An arginine on a loop, beside a largely helical surface of charged and aromatic side chains, marked the site examined here. The target was the bifunctional phosphopantothenoylcysteine decarboxylase/phosphopantothenate--cysteine ligase CoaBC from Verrucomicrobiota, possibly a single domain of it, and the binder was a 122-residue nanobody. All structures and outcomes reflect how a predictive model saw the interface, and none was measured in a laboratory.

Target sequence: MRIVVTAGPTREPIDPVRFISNRSSGKMGYAIAEAALERGDVVTLISGPVAITPPKEAALVQITTSDELYAAVHQHVRDADVLVMCAAVSDYKPTQAATRKLEKQTRDFSLPLTPTRDILASLAREDRSCLVVGFAAETHDLETRARTKLARKNCDMIVANDVSGTDLGMESDYNAVTVFFANGDRKQITRAKKRIVARELMKIISEMIEKRLTKKT

Starting nanobody: EVQLVESGGGLVQPGGSLTLSCAASGFTFSSYDMAWYRQAPGKKRELVAGILTDGLALYMDSVKGRFTISRDNAKNSVYLQMNSLRAEDTAVYYCARIARGSGFDESNVDSWGQGTLVTVSS

In silico complex, binder last:
């Protein structure tokens, strides 16, 4: 199985030195890439800046910005059986990045922001065979928000977790998730280390690919 | 009305170079991702390269490292620099406008040029 996994944060430059980003460590996406390699899958790992050593058997594609991620996803998804969108993509970027380091002023500074490209929405309009797995981190109304994202983005499944708790943040070694399927089904994976959660997710994904192949052929 | 007009095709020897141009009119060019597609005789049309509104490019594996896509938003133009040409690059090359918010699958092309023929032969 050919799988593309996105991981880590994007960094949206303000100037040559500073940027807007998310706190993501990339642990969940890297755990998924490793779980896929354990199954013998061909893995392309599209990664933002992280401190994690990439698995040697994965084809690493390094990106920094949300636009670079957009281009990399569209390049690699064309030959993929599965796309796992686990990267923490910034929702906004500076409208225009300065070409020189901005100097400190004595007055308040305003930074105009513009929305980043919506990668999942751009894939929803394509005639594709690739199975798309989205991620959602929510503080409230987990099921409602996940099902809305599932429908609006035309994903095959959304992996959702509640990040309002004290020990399940983006930087944690643990995760607890609920998987919402396009057919309305759901499945819960109880709190476990991210590598165990990743193995369970890859098992679910593999079963969906098998069902798709028997229905198509 | 949206128009995409390709030029620069021709006959070239293997290992040679060509530059294709696409002049765009009838729309806000800077707001659209653009692409080059090609169709060889008897084959389906395939993506060659794509370019985002800000000039960030993507390439299919068959042309990566040999072709360079670029755009000039001030001139409403898209270019394809083709180097190290091979016989299998022989095709009609099409300029394409990508529907906004869409990826580079052929189903998301909302406007096509007429095409320009590139022939690579000894």
């Amino acid at each position: 199985m050919r799988i593309v996994v996105t991981a880590g944060p994007t960094r949206e430059p303000i100037d040559p030195v500073r940027f807007i980003s998310n706190r993501s460590s990339g642990k969940m996406g890297y755990a998924i890439a490793e779980a896929a390699l354990e199954r013998g899958d061909v893995v392309t790992l599209i990664s933002g800046p992280v401190a994690i050593t990439p698995p040697k058997e994965a084809a690493l594609v390094q990106i920094t910005t949300s636009d670079e991620l957009y281009a990399a996803v569209h390049q690699h998804v064309r030959d993929a059986d599965v796309l796992v969108m686990c990267a923490a993509v910034s929702d906004y970027k500076p409208t225009q990045a300065a070409t020189r380091k901005l100097e400190k002023q004595t007055r308040d500074f305003s930074l105009p922001l513009t929305p980043t490209r919506d990668i999942l929405a751009s894939l929803a309009r394509e005639d594709r065979s690739c199975l798309v797995v989205g991620f959602a981190a929510e503080t409230h109304d987990l099921e409602t928000r996940a099902r809305t994202k599932l429908a609006r983005k035309n994903c095959d499944m959304i992996v959702a977790n509640d990040v309002s708790g004290t020990d399940l943040g983006m930087e944690s070694d643990y995760n607890a998730v609920t998987v919402f399927f396009a057919n309305g089904d759901r499945k819960q994976i109880t709190r476990a280390k991210k590598r165990i959660v990743a193995r369970e997710l890859m098992k679910i994904i593999s079963e969906m690919i098998e069902k798709r192949l028997t229905k198509k052929t | 009305e949206v128009q995409l007009v390709e030029s620069g095709g021709g006959l070239v020897q293997p290992g040679g170079s060509l530059t294709l141009s696409c002049a765009a009119s009838g729309f806000t060019f800077s707001s659209y991702d653009m692409a080059w597609y090609r169709q060889a005789p008897g084959k389906k049309r395939e993506l060659v390269a794509g370019i985002l509104t800000d000039g960030l490019a993507l390439y299919m594996d068959s042309v990566k490292g040999r072709f360079t896509i670029s755009r000039d938003n001030a001139k409403n133009s898209v270019y394809l620099q083709m180097n190290s040409l091979r016989a299998e690059d022989t095709a009609v090359y099409y300029c394409a406008r990508i529907a906004r918010g869409s990826g580079f699958d052929e189903s998301n092309v909302d406007s096509w040029g007429q095409g320009t023929l590139v022939t690579v032969s000894s």

Numbering is sequential along each chain and follows no antibody scheme. In the starting model, that arginine, target R117, formed a salt bridge with binder D33 and a hydrogen bond with binder T53. Binder L52 lay against target Y70 and R117, framework residues L47 and M60 rested on target R78, and CDR3 reached target Y70, H74, R78, S122, R125 and E126, largely through its backbone. Each step was made from, and compared with, the best design so far, termed the parent sequence.

Predicted affinity following T53Y, in CDR2, turned out far lower. The threonine had been hydrogen-bonded to target R117, and with tyrosine the nanobody could not be placed reliably. A large ring may not have fitted where a short polar side chain had sat.

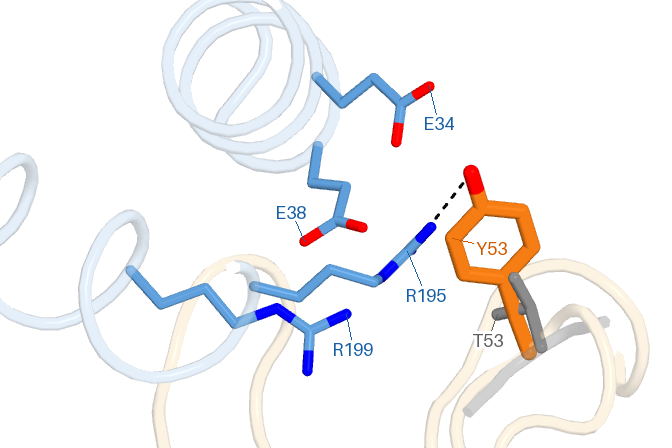
T53Y with target E34, E38, R195 and R199, the parent overlaid on the variant pose; old side chains are gray, new ones orange and target residues blue. Here and below, any dashes link polar atoms that lie close in one sampled model; the text counts only contacts that most of the models share.

The next replacement was D33E, in CDR1, and computed affinity worsened greatly. Aspartate had made the salt bridge to target R117, whereas the glutamate variant had no dependable binding mode. Because the charge was conserved, side-chain length probably mattered to this pairing.

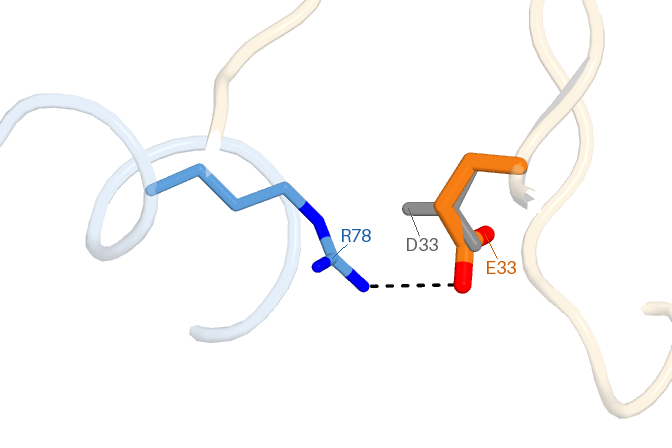
D33E with target R78, the parent overlaid on the variant pose.

In the computational screen, N108P in CDR3 was predicted to weaken binding severely. Asparagine had only grazed target R125 and E126, yet the variant lost a credible pose. Such light contacts explained little, although proline may have distorted the loop backbone.

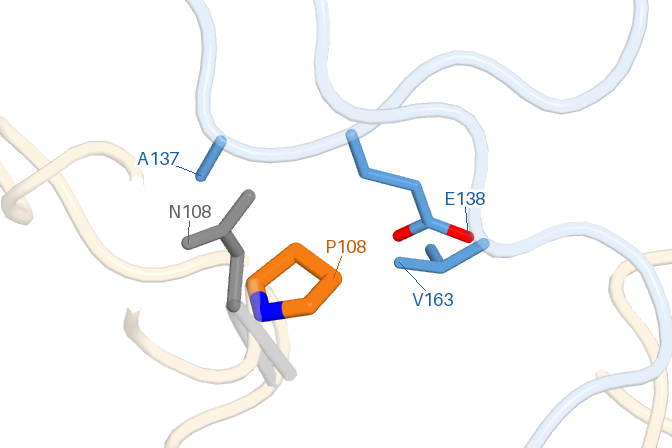
N108P in overlay, with target A137, E138 and V163.

The L58Q variant lost much of its predicted affinity. This CDR2 leucine had lightly touched the target helix at A71, H74 and Q75, and with glutamine the docking became uncertain. A nonpolar side chain may have suited the small methyl group of A71 better than an amide did.

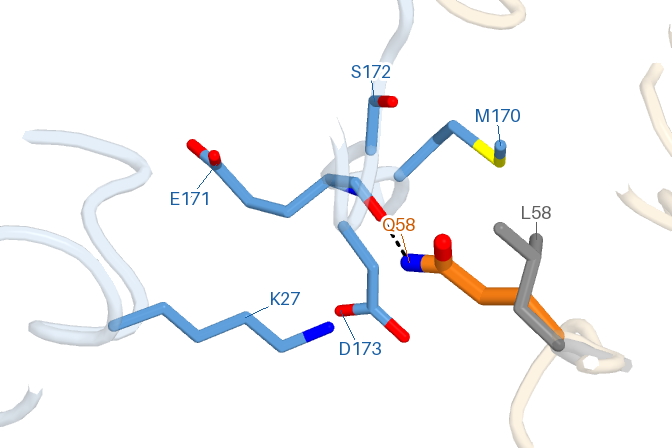
L58Q in overlay, with target K27 and M170 to D173.

Modelled affinity after D33W proved far lower. Tryptophan removed the CDR1 charge that had paired with target R117, and no reliable complex emerged. Aromatic rings can stack on arginine, but here that possibility apparently did not substitute for a compact carboxylate.

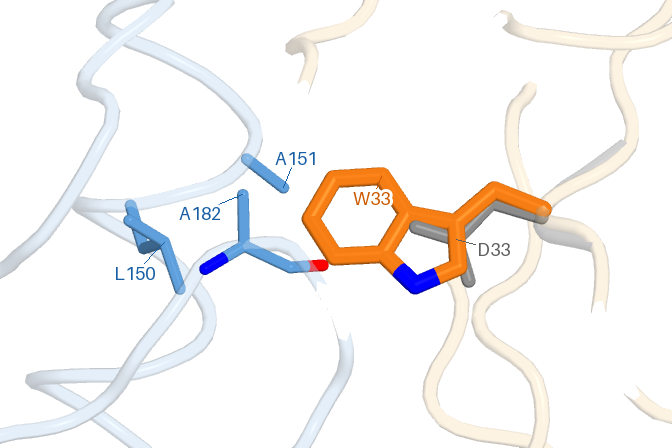
D33W in overlay, with target L150, A151 and A182.

D33Y in CDR1 was then combined with I98L and S102P in CDR3, and expected affinity fell steeply. In the parent sequence, D33 had paired with target R117, the S102 backbone had bonded to target Y70, and I98 had made no lasting contact. The variant could not be positioned with confidence. Loss of the aspartate was a plausible cause, given the single replacements there, but the effects were not separable.

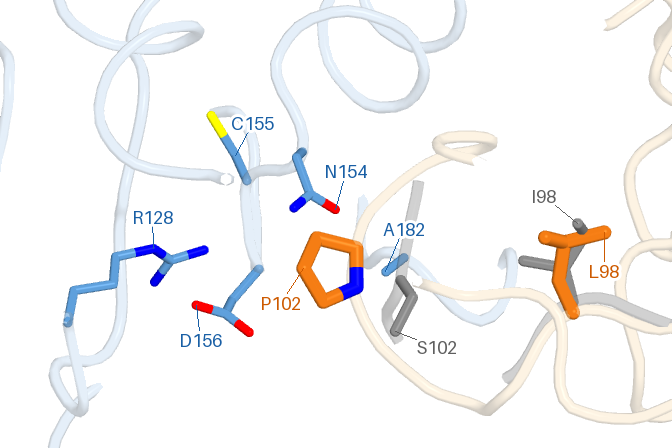
S102P and I98L in overlay, with target R128, N154, C155, D156 and A182.

F104K, in CDR3, was predicted to weaken binding greatly. Phenylalanine had lain against target H74 while its backbone bonded to target R78 and E126, and the lysine variant had no settled orientation. The replacement exchanged a nonpolar ring for a positive charge near R78, and either change could have been costly.

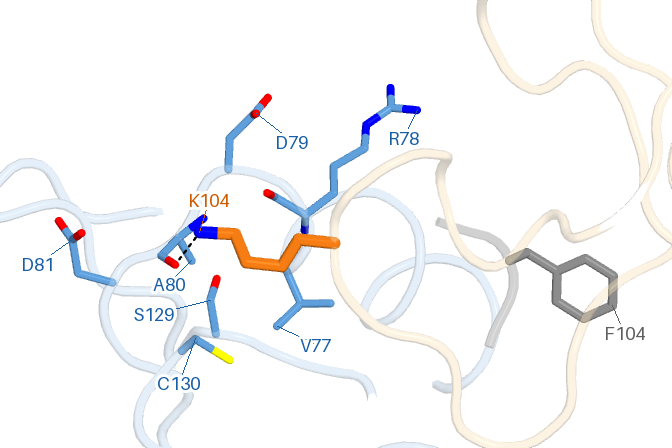
F104K in overlay, with target V77 to D81, S129 and C130.

The L56G variant suffered a large loss of computed affinity. This CDR2 leucine had covered target D67 and E68, and without it the model found no convincing arrangement. Even acidic residues offer methylene groups for packing, and glycine presumably left these uncovered while loosening the loop.

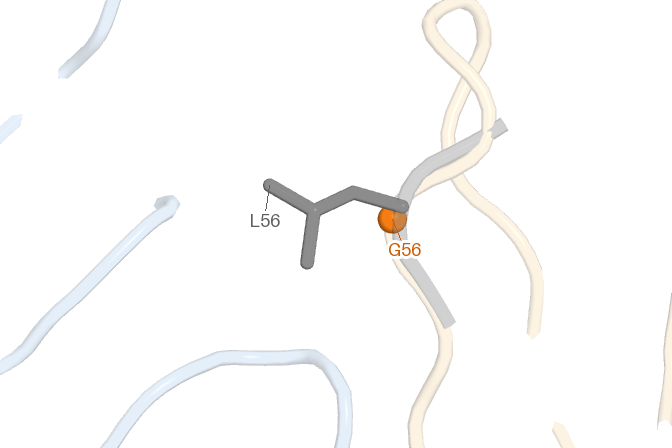
L56G in overlay, with no target residue near enough to draw.

Predicted affinity following L58M and Y59T in CDR2, together with G103L in CDR3, was much lower. L58 and Y59 had brushed the target helix around Q75, and G103 had formed a main-chain hydrogen bond with the backbone of target S122. No trustworthy pose remained. Leucine may have obstructed the close approach that glycine allowed, although this step did not isolate it.

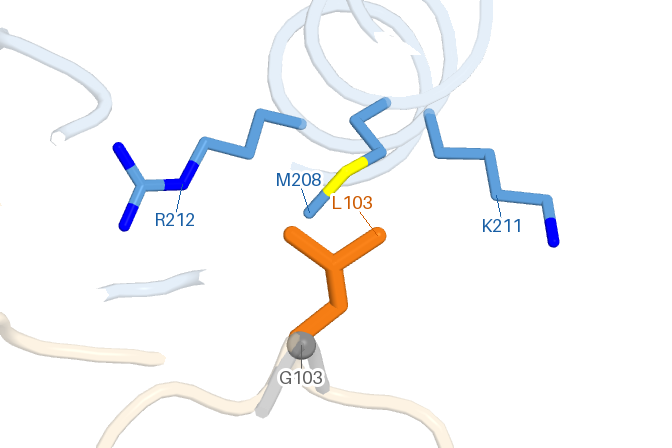
G103L in overlay, with target M208, K211 and R212.

G101H, S102T and N108Q were introduced together in CDR3, and modelled affinity worsened. H101 remained marginal to the interface, as glycine had been. T102 kept the backbone bond to target Y70 and leaned on target R125, while Q108 bonded to the R125 backbone and packed against R125 and E126. Elsewhere, binder T53 lost its hydrogen bond to target R117. Added contacts thus did not ensure a better design, and no single replacement could be blamed.

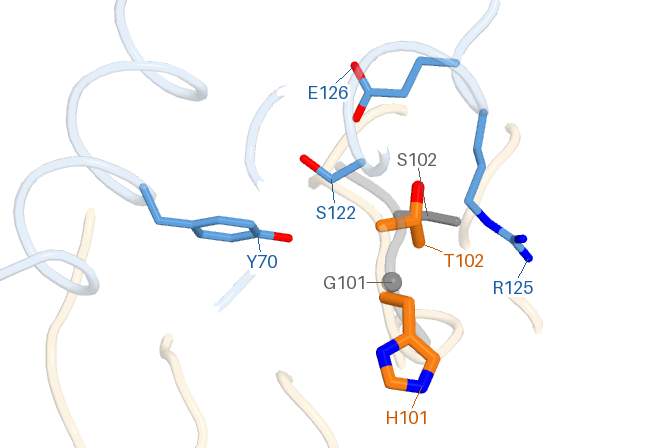
S102T and G101H with target Y70, S122, R125 and E126.

In the screen, N108E was predicted to weaken binding sharply. The slight contact of this CDR3 asparagine with target R125 and E126 gave way to an unresolved binding mode. Repulsion from target E126 or D127 was conceivable, but it would not explain the similar result with proline, so the sensitivity of this position remained unclear.

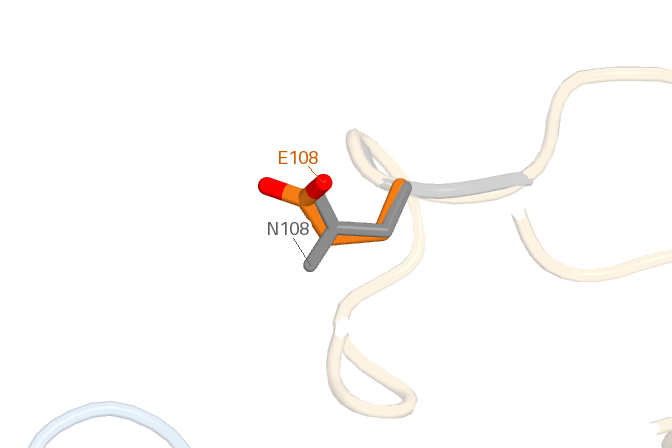
N108E in overlay, with no target residue within drawing range.

The I98D variant gained predicted affinity and became the parent sequence. Neither residue at this CDR3 position touched the target steadily, so the effect was probably indirect, through the shape of the loop. The binder G103 backbone acquired a hydrogen bond to target H74, and binder D105 settled against target R125. Hydrogen bonds from binder T53, S102 and F104 to target R117, Y70 and E126, respectively, disappeared. This exchange did not by itself explain the gain.

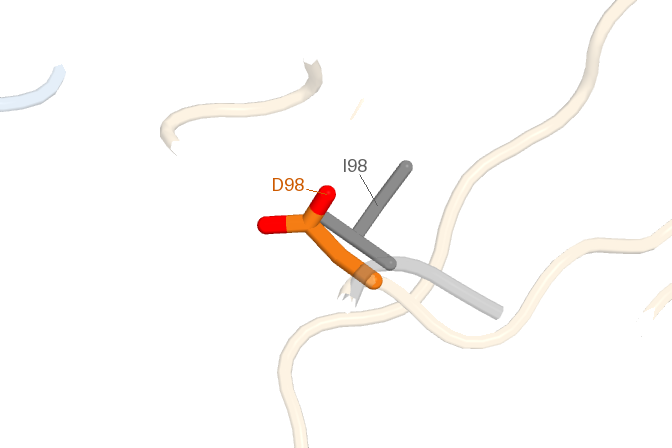
I98D, with no target residue close enough to be shown.

Computed affinity following L56H turned out far lower. Leucine had packed against both D67 and E68 of the target, whereas histidine engaged only E68, through packing and a hydrogen bond. Framework L47 also parted from target R78. Together with the glycine result, this suggested that aliphatic coverage mattered more at this CDR2 position than an added polar bond.

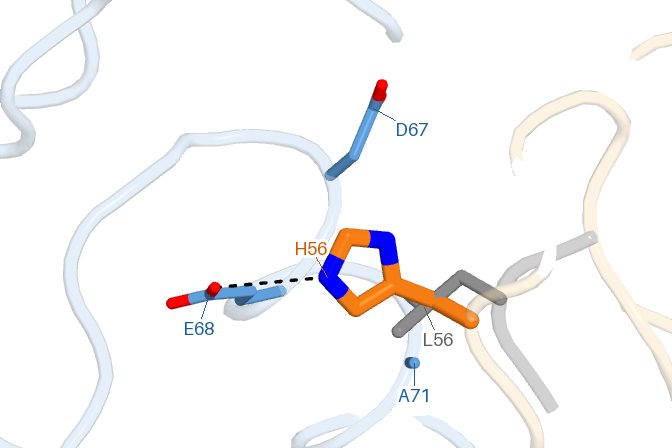
L56H with target D67, E68 and A71.

D105R was made in CDR3, and expected affinity improved. Aspartate had rested on target R125 but sat near the like charge of target D127. Arginine instead packed against D127 and hydrogen-bonded to its backbone and to target H74, while binder S107 and N108 also gained bonds to D127. Relief of the acidic repulsion probably outweighed both the new proximity to positive target R78 and the loss of binder L47 packing there. The replacement was carried forward with I98D.

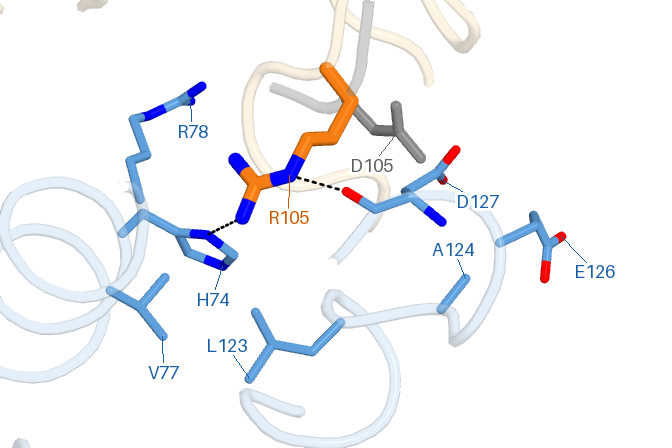
D105R with target H74, V77, R78, L123, A124, E126 and D127.

The CDR3 combination of R100W, R105N and D110L was predicted to strengthen binding. R100 had no persistent contact in the parent sequence, whereas tryptophan lay against the target loop at T116 and R117. N105 gave up the bond to target H74 but bonded to target D127 and the S122 backbone, kept the packing on D127, and placed no positive charge near target R78. Position 110 had no steady contact before or after, and the binder Y59 backbone gained a bond to target Q75. Aromatic packing and reduced repulsion may both have helped, but neither was tested alone. All three replacements entered the parent sequence.

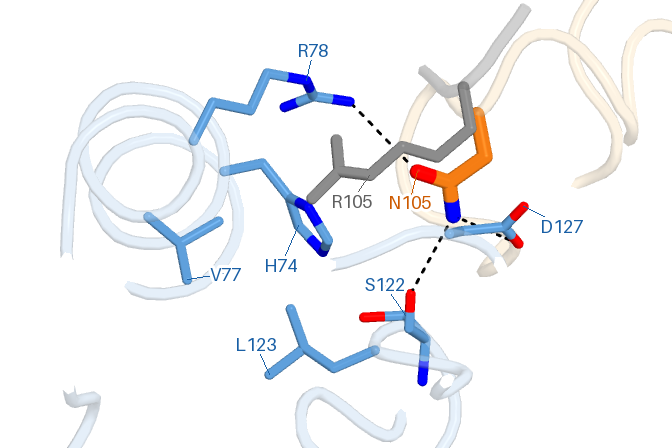
R105N with target H74, V77, R78, S122, L123 and D127.

The F104Y variant lost a great deal of modelled affinity. The backbone of this CDR3 phenylalanine had bonded to target R78, whereas tyrosine only skimmed target Y70 and R78. The added hydroxyl may have displaced the loop, consistent with the poor tolerance of polar lysine at the same position.

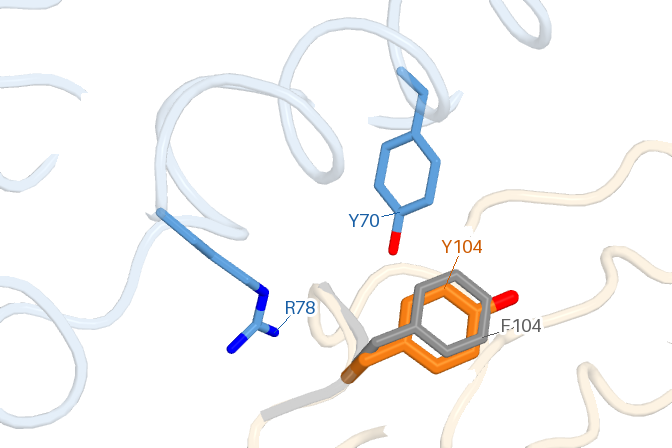
F104Y with target Y70 and R78.

Predicted affinity after G101V, in CDR3, was far lower. Glycine had made only glancing contact with target Y70, R117 and S122, yet the valine variant could not be docked reliably. The loop may have needed the small size or backbone freedom of glycine, which would also fit the earlier decline of the combination containing G101H.

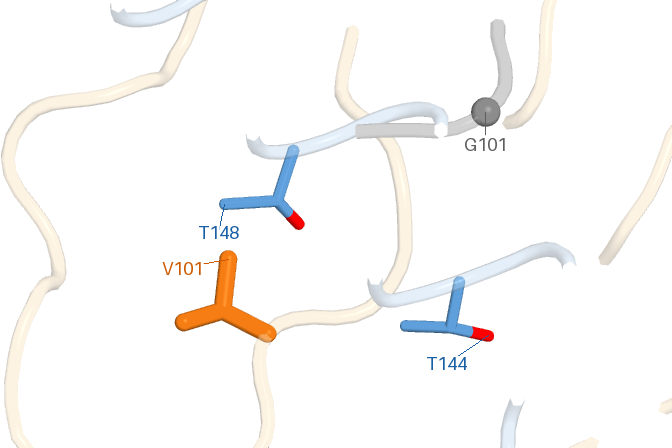
G101V in overlay, with target T144 and T148.

The best design overall carried I98D, R100W, D105N and D110L relative to the start. It was predicted to bind far better than the starting nanobody, and its interface was modelled with confidence.

Final nanobody: EVQLVESGGGLVQPGGSLTLSCAASGFTFSSYDMAWYRQAPGKKRELVAGILTDGLALYMDSVKGRFTISRDNAKNSVYLQMNSLRAEDTAVYYCARDAWGSGFNESNVLSWGQGTLVTVSS

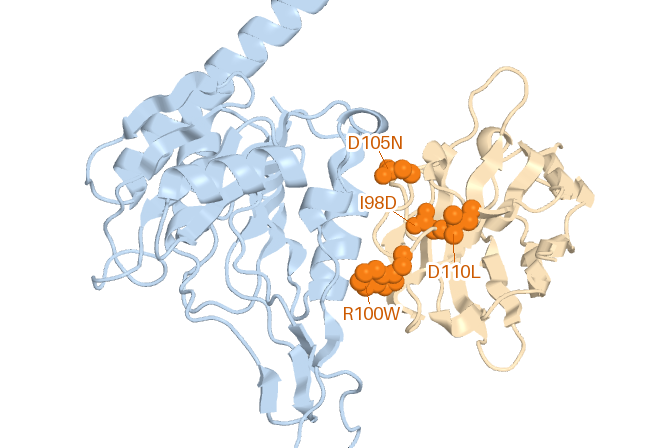
The whole final complex, with the target pale blue, the binder pale orange and side chains that differ from the start as orange spheres.

Taken together, the predictions favored a binder that surrounded target R117 with a short acid at position 33, leucine at 52 and, on the evidence of a combined step, tryptophan at 100. Along the target surface from D67 to R78, they favored nonpolar side chains at binder positions 56 and 58, accompanied by M60. In CDR3, the preferred design kept glycine at 101 and 103 and phenylalanine at 104, with backbone bonds from the latter two reaching target Y70, H74 and R78. It also had aspartate at 98, acting apparently indirectly, and a non-acidic hydrogen-bond donor at 105 that joined S107 in engaging target D127. The predictions disfavored a longer or aromatic residue at 33, tyrosine at 53, polar replacements at 56, 58 or 104, bulk at those CDR3 glycines, proline or glutamate at 108, and negative charge beside target D127. Binder D54 and D61 remained near the like charges of target D67 and D79, respectively, and replacements there went untested.